# Tuning a minibinder against a Providencia DUF4180 protein

The target is a DUF4180 domain-containing protein from Providencia.

Target sequence: MNYQIVTINESPTLIFQNLPTQINDLLNLVMDASLTEGIKTIALPVDELAPAFFTLSSGYAGELLQKLTNYAIHTLIIGDIEHVKKQSKPFNDFVLEANKGHSINFINML

Starting binder: MKYTKEEVVERLEELAERLKEYDPDLAENVLLYIGWFKLEDQSEEQAKRVLRYMLNELNDTGDDHPVIEEIKSFVKEVLSE

Modelled complex:
């Protein structure tokens, strides 16, 4: 089981778990679930994201988040990232920039 | 921008490689900002904001090593157009 449906503030959300590490598998999982359930808000646990997500120069985060946004999916990255932010100023700045918008948001908890 | 995105990336990557010899941790951060700057489908304003984040970190070091000053000078030139 890779996701549950939870209603948050009267809005259905797909909360994912047991994320695949390969980006194409993750994209297929999320987009298939979103299509099947008719739900466009998703939550990904930050501690299950591949390490490449946190290395901006890898291109992983850009490709993942760009494709989800192109499918009009609002993505929540859930969990504590203080240690990553303290050790990576560029990632901290990336989080700040993303949270100014409403397509991709990093939050500690739902 | 006065430069193409590709020209900016090429120059900054050259400078980041030189920076590795002096301050490899800072060079890694510069490379991460370059990676963010390279992302597709962001506006020119978003790309410029990435360069401003990089410049702010370099300024915050208080380090005037020649390669650091060269990176800062180039970024300022890209932003000033």
């Amino acid at each position: 089981m890779n996701y549950q449906i939870v209603t948050i503030n009267e809005s259905p959300t797909l909360i994912f778990q047991n994320l695949p590490t390969q980006i194409n598998d993750l994209l297929n999982l999320v987009m298939d679930a979103s299509l099947t359930e008719g739900i466009k808000t998703i939550a990904l646990p930050v501690d299950e994201l591949a390490p490449a997500f946190f290395t901006l120069s890898s291109g992983y985060a850009g490709e993942l988040l760009q494709k989800l946004t192109n499918y009009a999916i609002h993505t929540l990255i859930i969990g504590d990232i203080e240690h990553v932010k303290k050790q990576s100023k560029p990632f901290n700045d990336f989080v700040l920039e993303a949270n100014k918008g409403h397509s991709i948001n990093f939050i500690n908890m739902l | 921008m006065k430069y193409t995105k590709e020209e900016v990336v090429e120059r900054l990557e050259e400078l980041a490689e030189r920076l590795k010899e002096y301050d490899p941790d800072l060079a890694e951060n510069v490379l991460l900002y370059i990676g963010w700057f390279k992302l597709e489908d962001q506006s020119e304003e978003q790309a410029k904001r990435v360069l401003r984040y990089m410049l702010n970190e370099l300024n915050d070091t208080g380090d005037d090593h020649p390669v650091i000053e060269e990176i800062k000078s180039f970024v300022k030139e890209v932003l000033s157009e």

All structures and binding effects here are computed rather than measured.

## The binder's third helix and its neighbours

Problem: The binder's Arg49 forms a salt bridge with target Glu97. Might R49E make it a weaker binder?

Solution: Yes, far weaker by prediction, so the starting design remains the reference. The variant cannot be placed reliably, probably because like charges now replace an attractive pair.

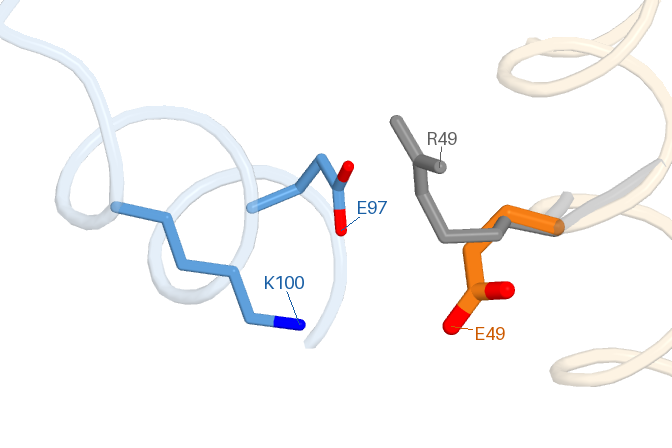
R49E overlaid on the earlier pose near target Glu97 and Lys100, with the old side chain gray, the new one orange and target residues blue. The close-ups each come from a single predicted structure, whose polar contacts are dashed; the text counts only contacts that most of the models share.

Problem: Binder Leu31 grazes target Ser57, and binder Glu57 rests against target Lys89. Gain, loss or no change from L31T with E57K?

Solution: A large predicted loss, and the pair is dropped. The binding geometry becomes uncertain. The new lysine may repel Lys89, but neither mutation is tested alone.

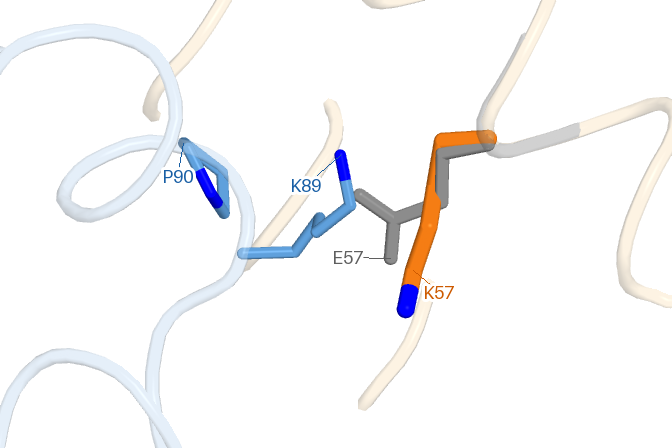
E57K overlaid on the earlier pose near target Lys89 and Pro90.

Problem: True or false: E57M, replacing the binder's glutamate beside target Lys89, strengthens binding.

Solution: False; predicted binding is essentially unchanged, and Glu57 stays. Methionine also lies against Lys89, suggesting that the negative charge contributes little.

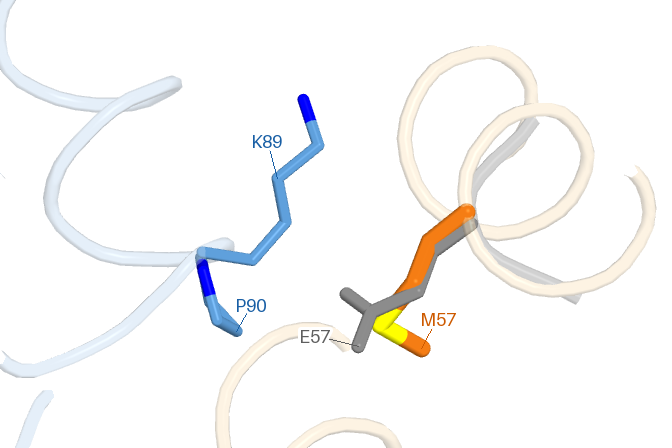
E57M with target Lys89 and Pro90.

Problem: Would E57S, at the same contact with target Lys89, bind more weakly or more strongly than the reference?

Solution: More strongly, the prediction says, and this variant becomes the reference. Serine only brushes Lys89, while binder Tyr53 gains a hydrogen bond to target Lys100. The benefit may therefore be indirect.

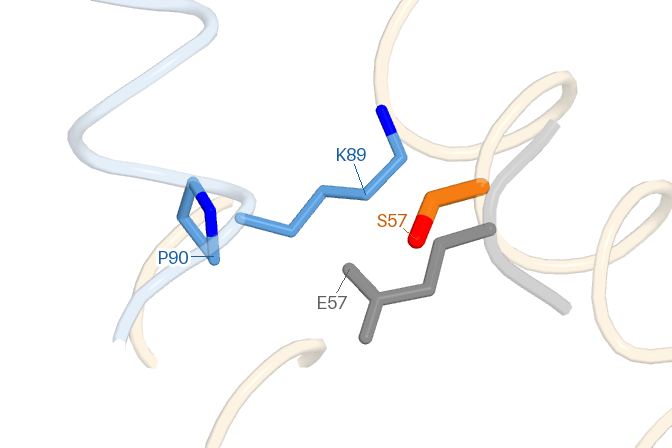
E57S with target Lys89 and Pro90.

## The second helix, its loop and binder Tyr53

Problem: Binder Leu31 and Glu40 lightly touch target Ser57 and Gln66, respectively. Do L31V and E40Y together weaken binding?

Solution: No, predicted binding is in fact stronger, and both are carried forward. The new side chains skim the same partners, so the contacts neither explain the gain nor show which mutation earns it.

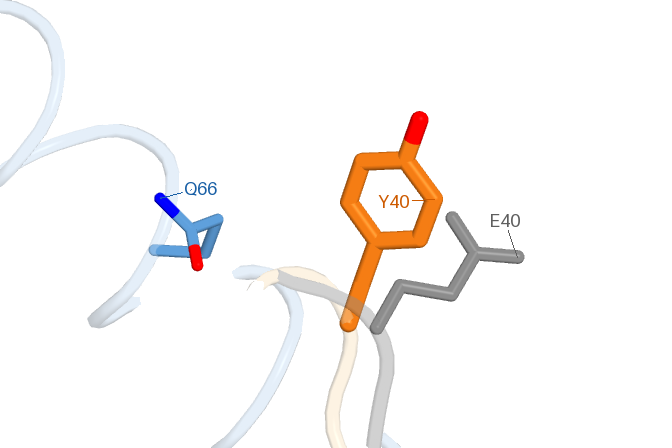
E40Y with target Gln66.

Problem: Binder Tyr53 lies against target Asp93 and Glu97 and hydrogen-bonds to Glu97 and Lys100. Gain, loss or no change from Y53N?

Solution: A large computed loss, so Tyr53 stays. No dependable arrangement of the complex emerges. Asparagine is probably too short to replace both the ring's packing and the hydroxyl's hydrogen bonds.

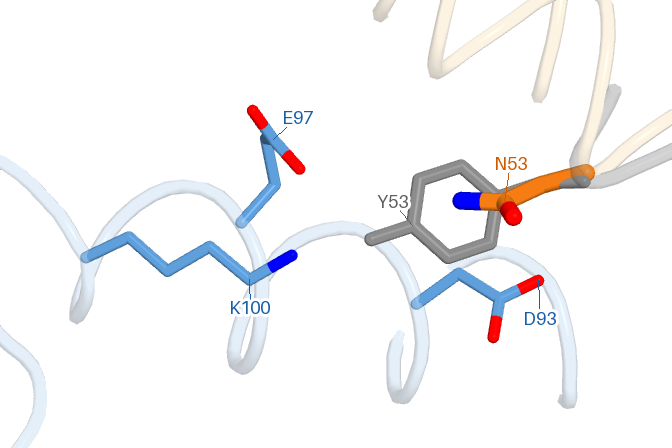
Y53N with target Asp93, Glu97 and Lys100.

Problem: Binder Leu32 sits against target Thr55 and Pro90. True or false: L32F strengthens binding.

Solution: False; modelled binding hardly moves, and the reference stands. The ring reaches target Leu56, Pro90, Phe91 and Phe94, while binder Leu39 loses contact with target Gly62. Extra hydrophobic contact here seems to bring no net benefit.

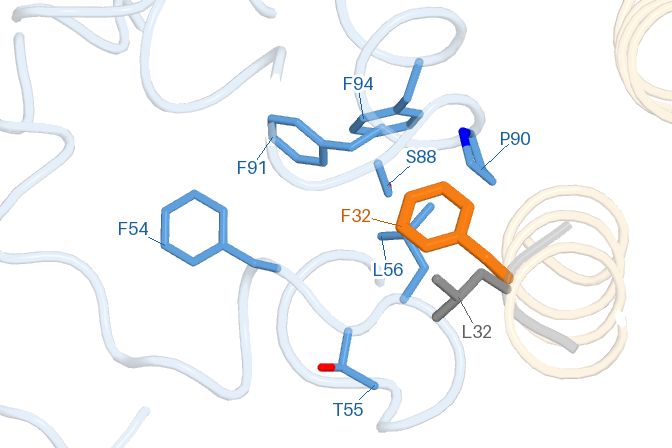
L32F with target Thr55, Leu56, Pro90, Phe91 and Phe94.

Problem: L32N replaces that same leucine beside target Thr55 and Pro90. Would the variant bind more weakly or more strongly?

Solution: Much more strongly, by prediction, making it the new reference. Asn32 keeps the Pro90 contact and hydrogen-bonds to the backbone of target Leu56 and Ser57, as well as to the Ser57 side chain. Its amide likely satisfies polar groups that leucine and phenylalanine cannot.

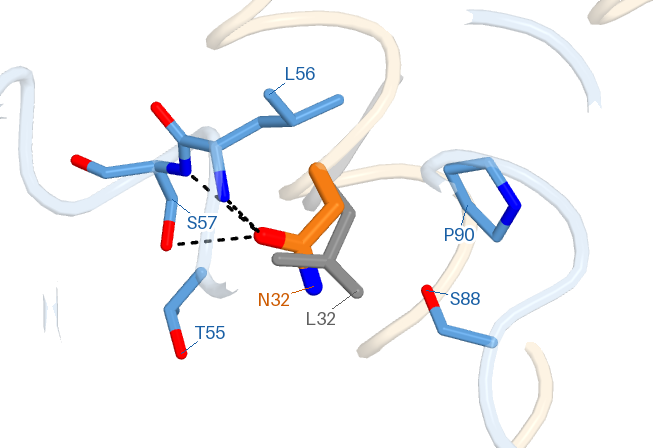
L32N with target Thr55, Leu56, Ser57 and Pro90.

Problem: Leu39, in the binder's loop, leans on target Gly62. Does L39A weaken binding?

Solution: No, predicted binding improves, and Ala39 joins the reference. Alanine makes no lasting target contact, so no new interaction explains the gain. A smaller side chain may let the loop settle more easily.

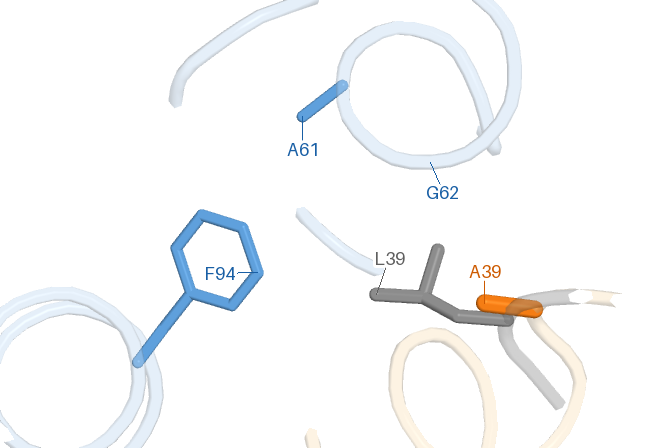
L39A with target Ala61, Gly62 and Phe94.

## Along the binder's first and third helices

Problem: The binder's Ser57 just reaches target Lys89. Gain, loss or no change from S57H?

Solution: No predicted change, so serine stays. Histidine makes fuller contact with Lys89 to no advantage. Since this larger residue matches serine, small size alone is unlikely to explain the earlier gain.

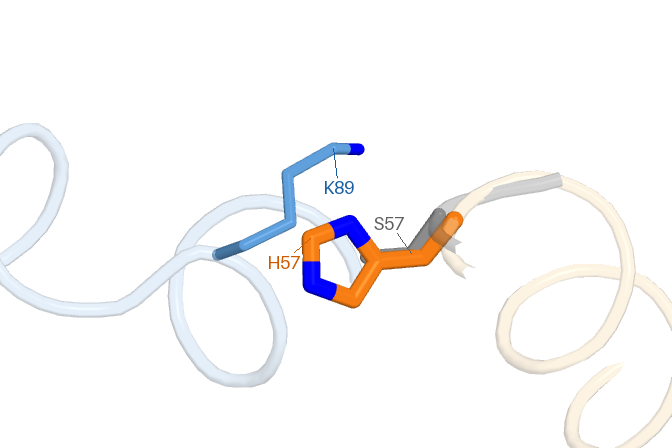
S57H with target Lys89.

Problem: Binder Glu44 and Thr61 have no persistent target contacts. True or false: E44D with T61V strengthens binding.

Solution: False; computed binding is about the same, and neither is kept. Both replacements also stay clear of the target, which probably explains the result.

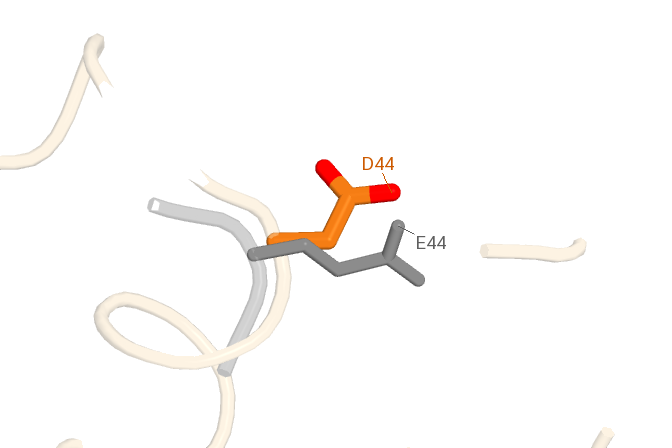
E44D, with no target residue close enough to draw.

Problem: Glu13, on the binder's first helix, also lacks a steady partner on the target. Would E13M bind more weakly or more strongly?

Solution: Probably neither; the predictions are roughly equal, and Glu13 stays. Methionine finds no partner either, so its hydrophobic surface presumably goes unused.

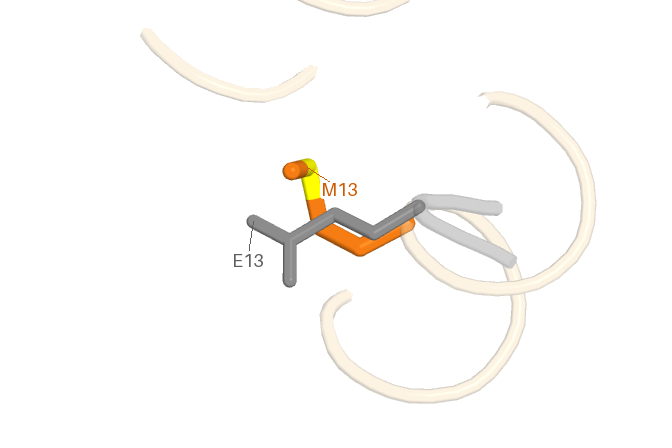
E13M, with no target residue close enough to draw.

## Binder residues facing the target's polar groups and Pro90

Problem: Binder Asn32 hydrogen-bonds to target Leu56 and Ser57 and touches Pro90, while binder Tyr53 engages target Asp93, Glu97 and Lys100. Do N32F and Y53N together weaken binding?

Solution: Yes, greatly, by prediction, and both are discarded. The variant has no trustworthy placement. Y53N was already very costly alone, and phenylalanine cannot make the amide's hydrogen bonds, so both may contribute.

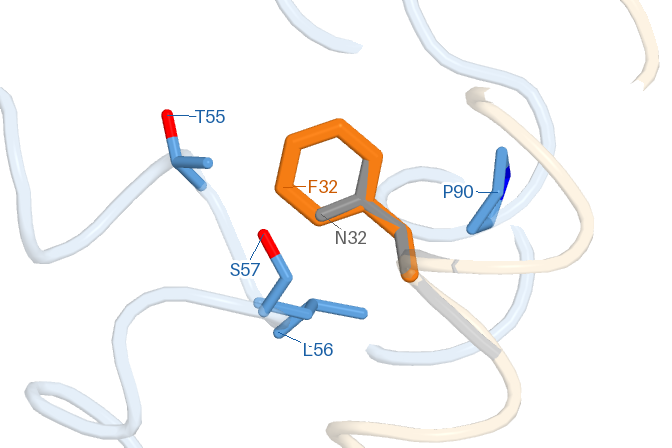
N32F overlaid on the earlier pose near target Thr55, Leu56, Ser57 and Pro90.

Problem: Binder Asn29 rests on target Pro90, and binder Arg49 pairs with target Glu97. Gain, loss or no change from N29L with R49H?

Solution: A large predicted loss, so the reference holds. How the variant would dock is unclear. Histidine, shorter and mostly uncharged, probably cannot sustain the salt bridge, which would fit R49E, but N29L may share the blame.

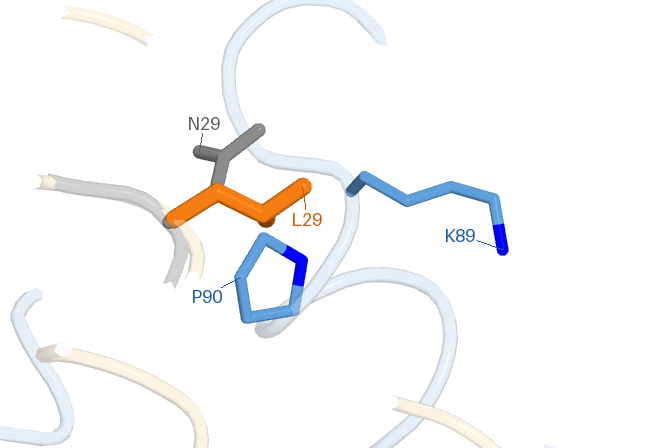
N29L overlaid on the earlier pose near target Lys89 and Pro90.

Problem: Asp41, in the binder's loop, grazes target Gln66 and Asn70. True or false: D41E strengthens binding.

Solution: False; predicted binding is essentially unchanged, and Asp41 stays. Glu41 forms a backbone hydrogen bond with Gln66, which apparently adds little.

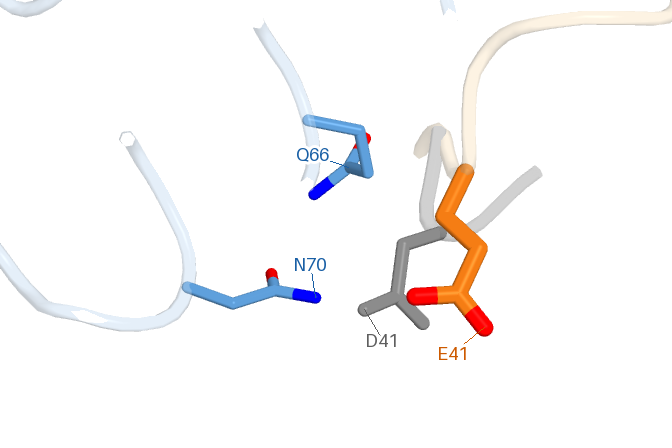
D41E with target Gln66 and Asn70.

Problem: Would D41S, replacing that aspartate near target Gln66 and Asn70, bind more weakly or more strongly?

Solution: Most likely neither; modelled binding is about equal, and the mutation is not kept. Serine holds no steady target contact, suggesting that neither charge nor reach matters much here.

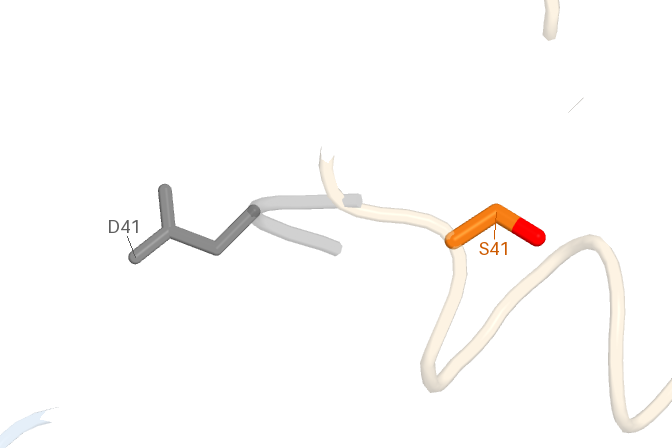
D41S with the old binder overlaid on the new pose and no target residue close enough to draw.

Problem: Binder Asn32 hydrogen-bonds to target Leu56 and Ser57, whereas binder Asp60 has no regular target contact. Do N32Q and D60E together weaken binding?

Solution: No, predicted binding is equivalent, and the reference stands. Gln32 keeps the hydrogen bond to the Leu56 backbone and the Pro90 contact, though not the bonds to Ser57, while Glu60 brushes target Lys89. An amide reaching the backbone may suffice, although D60E could mask a cost.

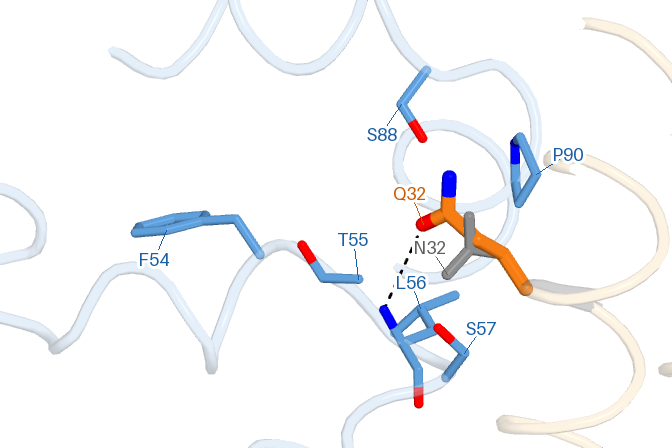
N32Q with target Leu56, Ser57 and Pro90.

## The whole interface

The best design carries L31V, L32N, L39A, E40Y and E57S. It is predicted to bind far better than the starting binder, with a confidently modelled interface.

Final binder: MKYTKEEVVERLEELAERLKEYDPDLAENVVNYIGWFKAYDQSEEQAKRVLRYMLNSLNDTGDDHPVIEEIKSFVKEVLSE

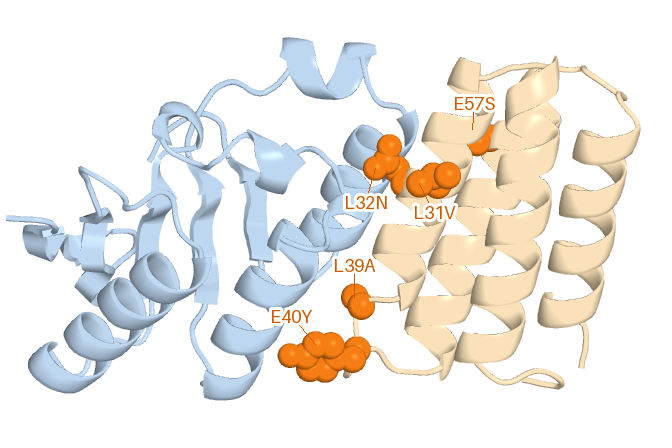
The final complex, with the target pale blue, the binder pale orange and side chains that differ from the start as orange spheres.

## What the target wants

The predictions favor an amide at binder position 32, reaching the target's backbone around Leu56 and Ser57. They also favor the long, positive Arg49 opposite target Glu97, and Tyr53 spanning target Asp93, Glu97 and Lys100.

Binder Tyr33 contacts target Pro90 and Asp93, and Trp36 covers target Leu56, Asp93, Phe94 and Glu97. Both aromatics look central, although neither is mutated. Binder Asn29 also meets Pro90 but is never tested alone.

Around this core, the predictions favor alanine at binder position 39, serine or histidine at 57, and Val31 together with Tyr40, which ends up against target Gln66. Positions 13, 41, 44 and 61 tolerate the substitutions tried.

The predictions argue against reversing the charge at 49, shortening Tyr53 to asparagine or leaving a hydrophobic side chain at 32. More tentatively, they also disfavor a lysine facing target Lys89.